# Interface edits in a minibinder against an anaerobic ribonucleotide reductase activator

A valine, the first of an adjacent pair in a glycine-rich loop, lay at the heart of the target site, where two binder helices met it. The target was the anaerobic ribonucleoside-triphosphate reductase-activating protein from Clostridia, and the binder was an 85-residue minibinder.

Target sequence: MDIRIAGIIPESVVDGPGGISYTIFAQGCLHKCAGCHNPNTHSFQGGQIVDCSFILEDIKKYPLSKLVTFSGGDPFYQPREFAYLATKLKEEGYKLVGYTGFFFEKLLEDDHQRKLLELLDILIDGPFIEKYKNLDLRFRGSSNQRIIDVAKTLKHGDIHLIDRYY

Starting design: GRPRGLSFAQRKDPQFAWILDLERRVVAAARRYLRAGPSRRSRRRLERAMRRALRHVKREYPHVPASDIDEVYDDLREALLAAIQ

This is the structural model for those sequences.
Amino acid sequence: MDIRIAGIIPESVVDGPGGISYTIFAQGCLHKCAGCHNPNTHSFQGGQIVDCSFILEDIKKYPLSKLVTFSGGDPFYQPREFAYLATKLKEEGYKLVGYTGFFFEKLLEDDHQRKLLELLDILIDGPFIEKYKNLDLRFRGSSNQRIIDVAKTLKHGDIHLIDRYY
Amino acid sequence: GRPRGLSFAQRKDPQFAWILDLERRVVAAARRYLRAGPSRRSRRRLERAMRRALRHVKREYPHVPASDIDEVYDDLREALLAAIQ
């Protein structure tokens, strides 16, 4: 299964809440946010195509990384590919974090996006909005974004934020 | 300010270089700890190496407020210690 990525940071402590993260930056995004921090990741023609098997082998070199973070452009523009990878990573025992410019509620409307969402432990959702930019926020660029416990939210049918990051 | 996840573009911006320098040094110390195996001695070496990384970054980036460096360090330390459990 091939995915399009902008890059990988194999051991990051700032990209994912809850530990050291193997961070995968997806390539491609339609959320044309003013002041976006990842403009090079917006094109669906940029980045590189990588087989998921490379990632599954490469991550084994980094035992400190107990987390995998899907960031970059927006992984939810490649929901089938990232769901395949997420399934394999969950089988190996990784905790999964996703960043998206979509809202959680919107992701439930598309079958493939819902499947990827259901595999995440944590979703940071909402577009970056320059007006609400705040560099003091934990794991967010702007205050409109939410840090969501995915399993709890799906179970109860309403948004459950992760309080320790507020 | 407290740390946030840096975007891919922000990781290349010189104004955030001190965060990545601190991260690199703290992760390197954690790798050495894992290679040595867990013990009171190796844990003490890890703690000392992390404090040395903090002092180094404060010295190397004097234009960055020390409180900002401390906040990022505290978050990095928390994440690193959780990861080596």
């Amino acid at each position: 299964m091939d995915i399009r990525i902008a890059g990988i940071i194999p051991e990051s402590v700032v990209d994912g809440p809850g530990g050291i993260s193997y961070t995968i930056f997806a390539q491609g995004c339609l959320h044309k946010c003013a002041g976006c921090h990842n403009p090079n990741t917006h094109s669906f023609q940029g980045g590189q195509i990588v087989d998921c098997s490379f990632i599954l082998e490469d991550i084994k070199k980094y035992p400190l990384s107990k987390l995998v973070t899907f960031s970059g452009g927006d992984p939810f523009y490649q929901p089938r590919e990232f769901a395949y990878l997420a399934t394999k990573l969950k089988e190996e025992g990784y905790k999964l974090v996703g960043y998206t410019g979509f809202f959680f509620e919107k992701l439930l409307e598309d079958d493939h996006q819902r499947k990827l969402l259901e595999l995440l432990d944590i979703l940071i959702d909402g577009p970056f909005i320059e007006k609400y930019k705040n560099l003091d926020l934990r794991f967010r660029g702007s205050s409109n974004q939410r840090i969501i416990d995915v399993a709890k939210t799906l179970k109860h049918g309403d948004i459950h934020l992760i309080d320790r990051y507020y | 300010g407290r740390p946030r996840g840096l975007s891919f573009a922000q990781r290349k911006d010189p104004q955030f270089a001190w965060i990545l320098d601190l991260e690199r040094r703290v992760v390197a110390a954690a790798r050495r700890y894992l290679r040595a195996g867990p013990s009171r001695r190796s844990r003490r070496r890890l703690e000392r190496a992390m404090r040395r990384a903090l002092r180094h970054v404060k010295r190397e980036y004097p234009h960055v407020p020390a409180s900002d460096i401390d906040e990022v360090y505290d978050d990095l330390r928390e994440a690193l210690l959780a990861a080596i459990q």

All structures and binding outcomes were computed rather than measured. Each variant was made from, and compared with, the best design so far, called the template.

## The hydrophobic periphery

L34F left predicted binding about the same and was not kept. The leucine, in binder helix 2, had rested against target L64. The phenylalanine could not be placed reliably, so its contacts remained uncertain.

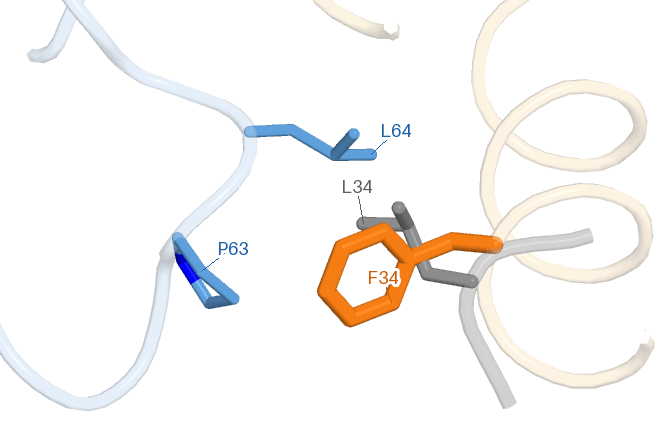
L34F beside target P63 and L64, with the old side chain in gray, the new one in orange and target residues in blue. Only one of the repeated predictions is pictured each time, with dashes for its possible hydrogen bonds; the text goes by what most predictions agree on, which may be fewer bonds.

F8L+A9R+A83M matched the template in silico and was set aside. In binder helix 1, F8 had touched target G7 and F25, whereas leucine touched A6, I9 and F25. Binder position 9 only grazed the target with either side chain. In helix 4, position 83 traded target I20 for L64 and K66, and binder A79 lost contact with target V13. These changes may have been individually minor or may have cancelled out.

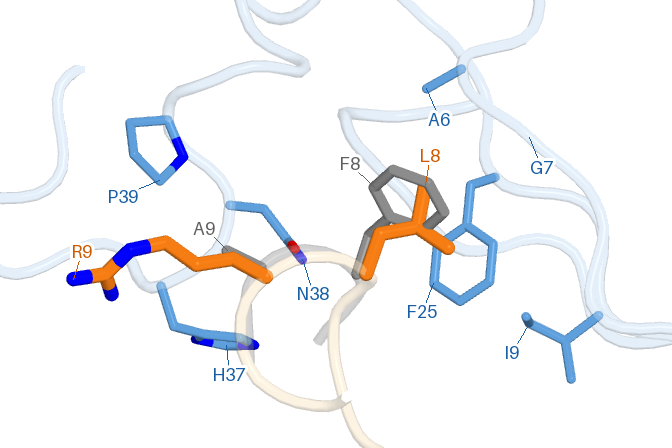
F8L and A9R near target A6, G7, I9, F25, H37 and N38.

L80M brought neither a predicted gain nor a loss, and the starting design remained the template. The helix 4 leucine had lain against target I20, which methionine only brushed, suggesting that close packing here mattered little.

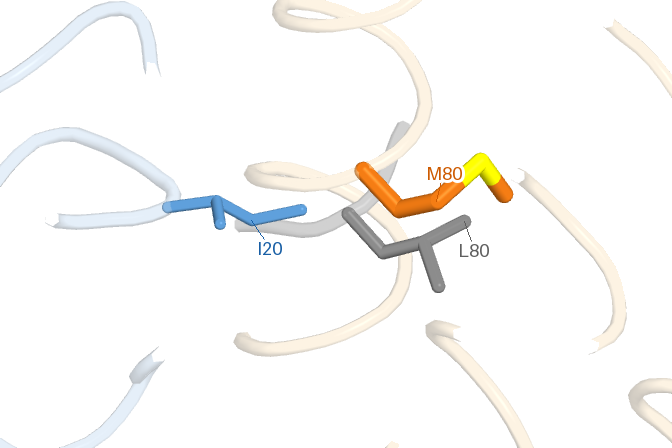
L80M beside target I20.

## The binder's N-terminal loop

P3Q+R4Y was predicted to boost binding and became the template. Binder P3 had made no steady contact, but glutamine leaned on target L135 and formed a backbone-to-backbone hydrogen bond with it. Tyrosine, like the arginine before it, lay against target F139. Farther away, binder E23 gained hydrogen bonds to target S12 and the V14 backbone, while binder A79 lost contact with target V13.

Replacing proline frees a backbone amide, and removing arginine reduces positive charge near target R138 and R140. Either could have helped, but neither edit was tested alone.

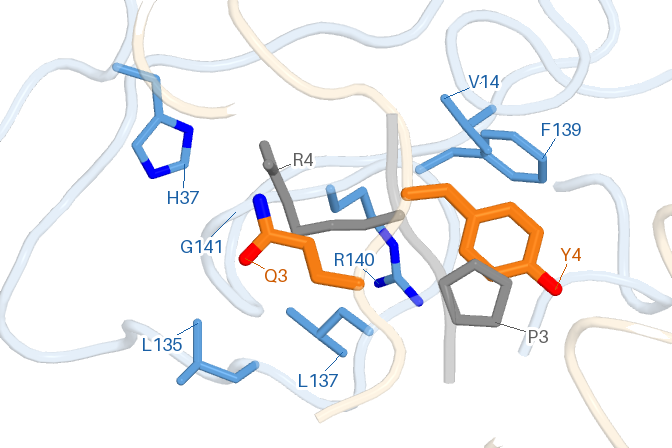
P3Q+R4Y near target V14, L135, L137, F139 and R140.

## Helix 4 against the glycine-rich loop

L80V outperformed the template in silico and was carried forward. By this stage binder L80 only skimmed target I20, as did valine, so direct contacts did not explain the result. Binder A83 gained a hydrogen bond from its backbone to target K66, perhaps because the shorter side chain let the helix end settle differently.

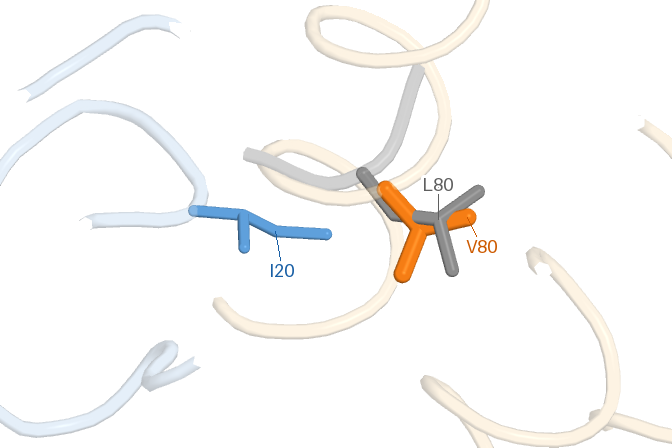
L80V beside target I20.

L76F gave a predicted gain and was also adopted. Leucine had contacted only target V13, whereas phenylalanine spanned V13 and V14. The broad ring plausibly buried more of this hydrophobic pair. In addition, binder A79 regained target V13, and binder Y4 picked up a contact with target V14 and a hydrogen bond to R138.

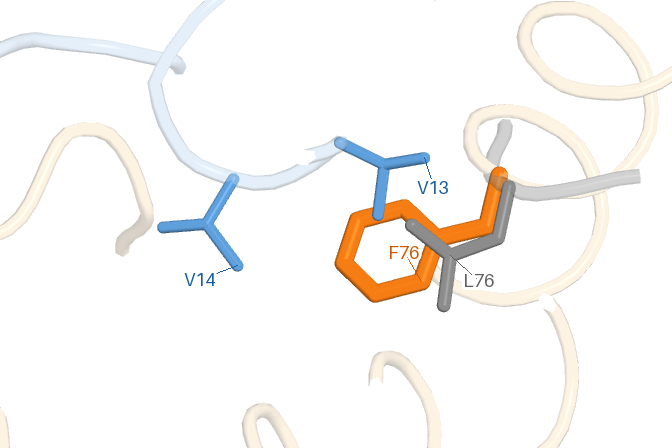
L76F beside target V13 and V14.

## Helix 1 and the preceding loop

F8L on its own made no appreciable difference to predicted binding and was not retained. Leucine preserved the ring's contacts with target I9 and F25 and added A6, so the patch appeared to accept either hydrophobic residue. Elsewhere, binder R2 gave up its backbone bond to target L135 and moved against the like-charged R138, while binder Y4 lost its V14 contact and R138 hydrogen bond.

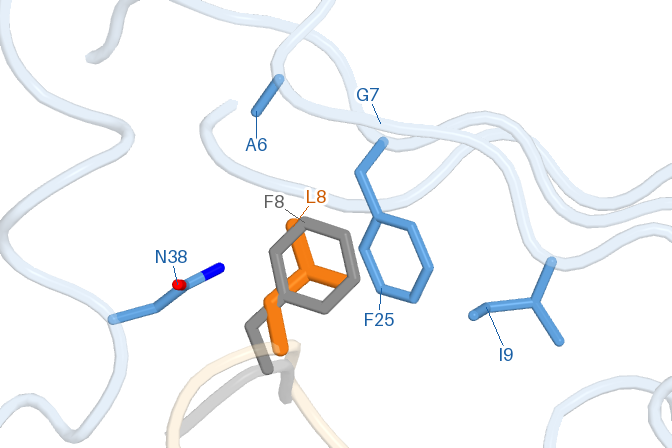
F8L near target A6, G7, I9 and F25.

Y4L performed on a par with the template in silico, so tyrosine stayed. It had touched target V14, R138 and F139, hydrogen-bonded to R138, and paired its backbone with those of F139 and R140. Leucine kept the F139 contact and both backbone pairings, and added one with target L137. The shared features probably mattered more than the tyrosine ring or hydroxyl.

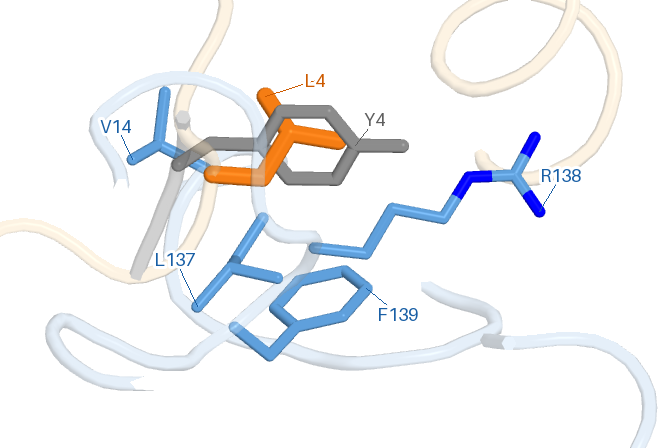
Y4L near target V14, L137, R138 and F139.

With G1S, predicted binding was essentially unchanged, and the template stood. The binder's terminal glycine had hovered at the edge of target L135 and D136. Serine settled against L135, but a small contact at a presumably mobile chain end may be worth little.

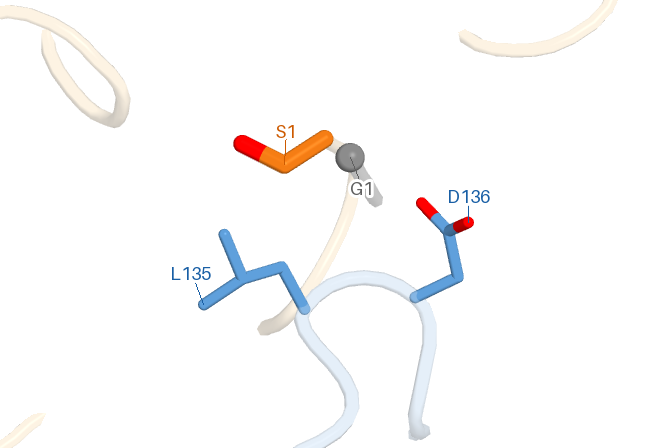
G1S beside target L135 and D136.

R2A was predicted to be neutral and was not kept. The backbone of binder R2 had hydrogen-bonded to target L135 and D136, whereas alanine made only glancing contact with L135 through L137. Both the charge and those bonds appeared dispensable.

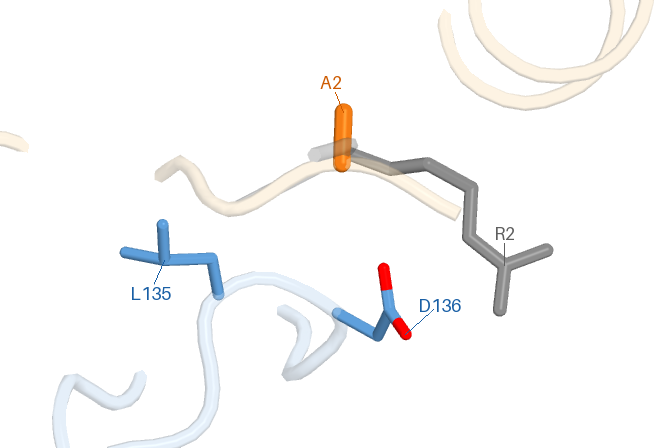
R2A beside target L135 and D136.

A9T came out level with the template in silico and was dropped. Alanine had scarcely reached target H37 and N38, and threonine held no consistent contact, as expected for a position on the fringe of the interface.

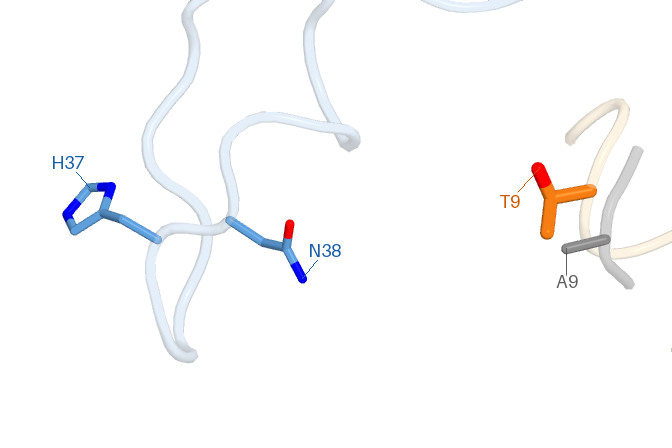
A9T near target H37 and N38.

## Helix 2 and accompanying positions

E23V was predicted to diminish binding sharply and was rejected. The helix 2 glutamate had nestled against target S12, V13 and V14, hydrogen-bonding to S12 and to the backbones of both valines. The replacement kept only a nonpolar contact with V13. The binder also shifted, and its R2 and Q3 lost their backbone bonds to target L135.

A carboxylate can accept hydrogen bonds from a loop's exposed amides, which a valine side chain cannot do. E23 therefore probably helped to hold the whole binder in register.

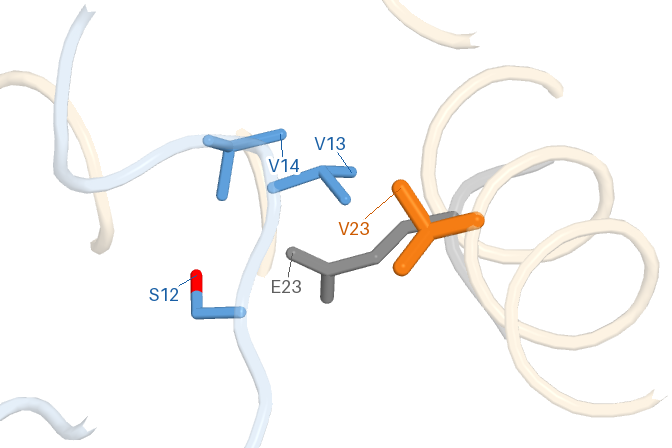
E23V beside target S12, V13 and V14.

A9G+I19P+R31I produced a large predicted loss, leaving the template as it was. At binder position 9, glycine remained marginal to the interface. In helix 2, proline lost the light touch of I19 on target V14. Binder R31 had formed a salt bridge with target E11 and leaned on L64, whereas isoleucine merely rested against E11. Binder L6 also lost its backbone hydrogen bond to target D15, and binder F8 and E23 lost packing against target I9 and S12, respectively.

The missing charge pair was one plausible cause. Helix destabilization by glycine or proline was another, and the variant could not separate them.

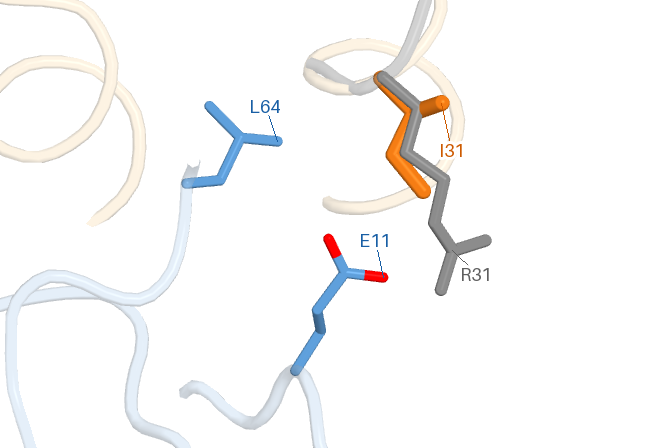
R31I beside target E11 and L64.

Y4L+Q15A showed little predicted change and was not adopted. Leucine again lay against target F139 and made backbone bonds with L137, F139 and R140. In binder helix 2, shortening Q15 removed its contact with target L135 at no evident cost.

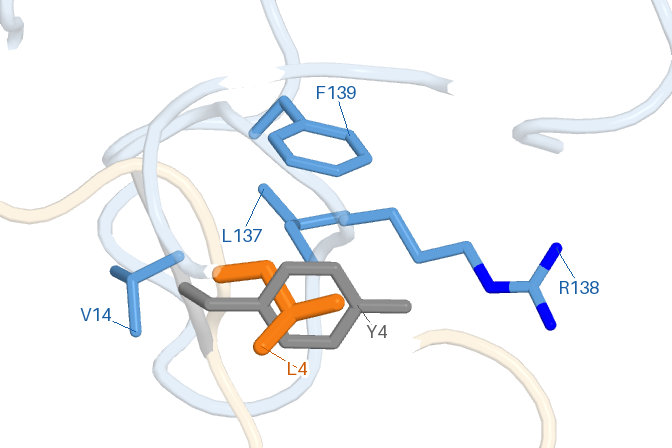
Y4L with target V14, L137, R138 and F139.

## The N-terminal segment and helix 4

G1S+F8L+A79K outperformed the template in silico and replaced it. Binder position 1 moved from the edge of target L135 and D136 to that of Y165, and binder L8 again touched target A6, I9 and F25. In helix 4, A79 had contacted target V13 and G19. Lysine extended that contact over P17 and G18 and hydrogen-bonded to the V13 and G16 backbones.

The binder's N-terminal loop also rearranged. R2 and Q3 gave up their bonds to target L135, and Q3 instead lay against target P17 and hydrogen-bonded to Y99 and the V14 backbone.

Because G1S and F8L had each been neutral on the same template, A79K was the likeliest contributor, although it was never tested alone. Its long chain and terminal amine would suit a glycine-rich loop with accessible carbonyls.

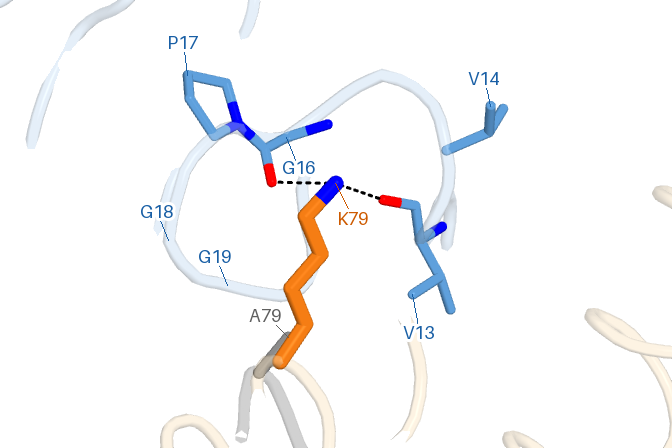
A79K beside target V13, V14, G16, P17, G18 and G19.

## The whole interface

The best design carried G1S+P3Q+R4Y+F8L+L76F+A79K+L80V. It far outperformed the starting design in silico, and its interface was predicted with confidence.

Final design: SRQYGLSLAQRKDPQFAWILDLERRVVAAARRYLRAGPSRRSRRRLERAMRRALRHVKREYPHVPASDIDEVYDDFREKVLAAIQ

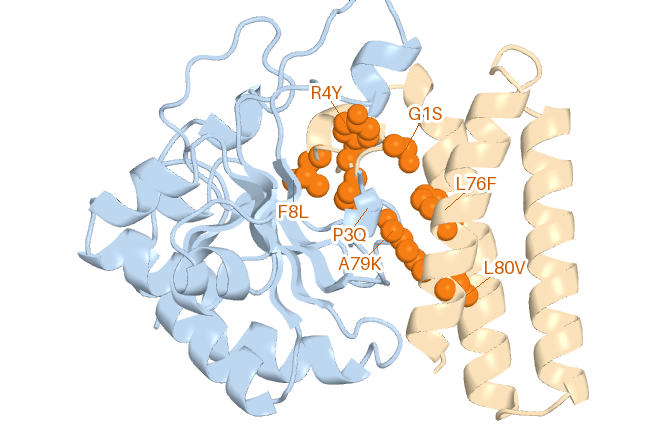
The final complex, with the target in pale blue, the binder in pale orange and side chains that differ from the start as orange spheres.

The predictions favored a binder that covered the hydrophobic side chains of the target's V13 loop while hydrogen-bonding to its backbone. On the binder, that meant glutamate at position 23, a broad aromatic residue at 76 and probably lysine at 79. Binder R11 and R31 supplied salt bridges to target D15 and E11, though neither was tested in isolation.

Around this core, the models preferred valine to leucine at binder position 80. They accepted tyrosine or leucine at 4, against target F139, and phenylalanine or leucine at 8, against target I9 and F25. Glutamine at binder position 3 was favored as part of a paired edit, while the single edits at 1, 2 and 9 mattered little. The predictions argued most strongly against replacing binder E23 with a nonpolar residue such as valine, and against combining helix-breaking residues with loss of the R31 salt bridge.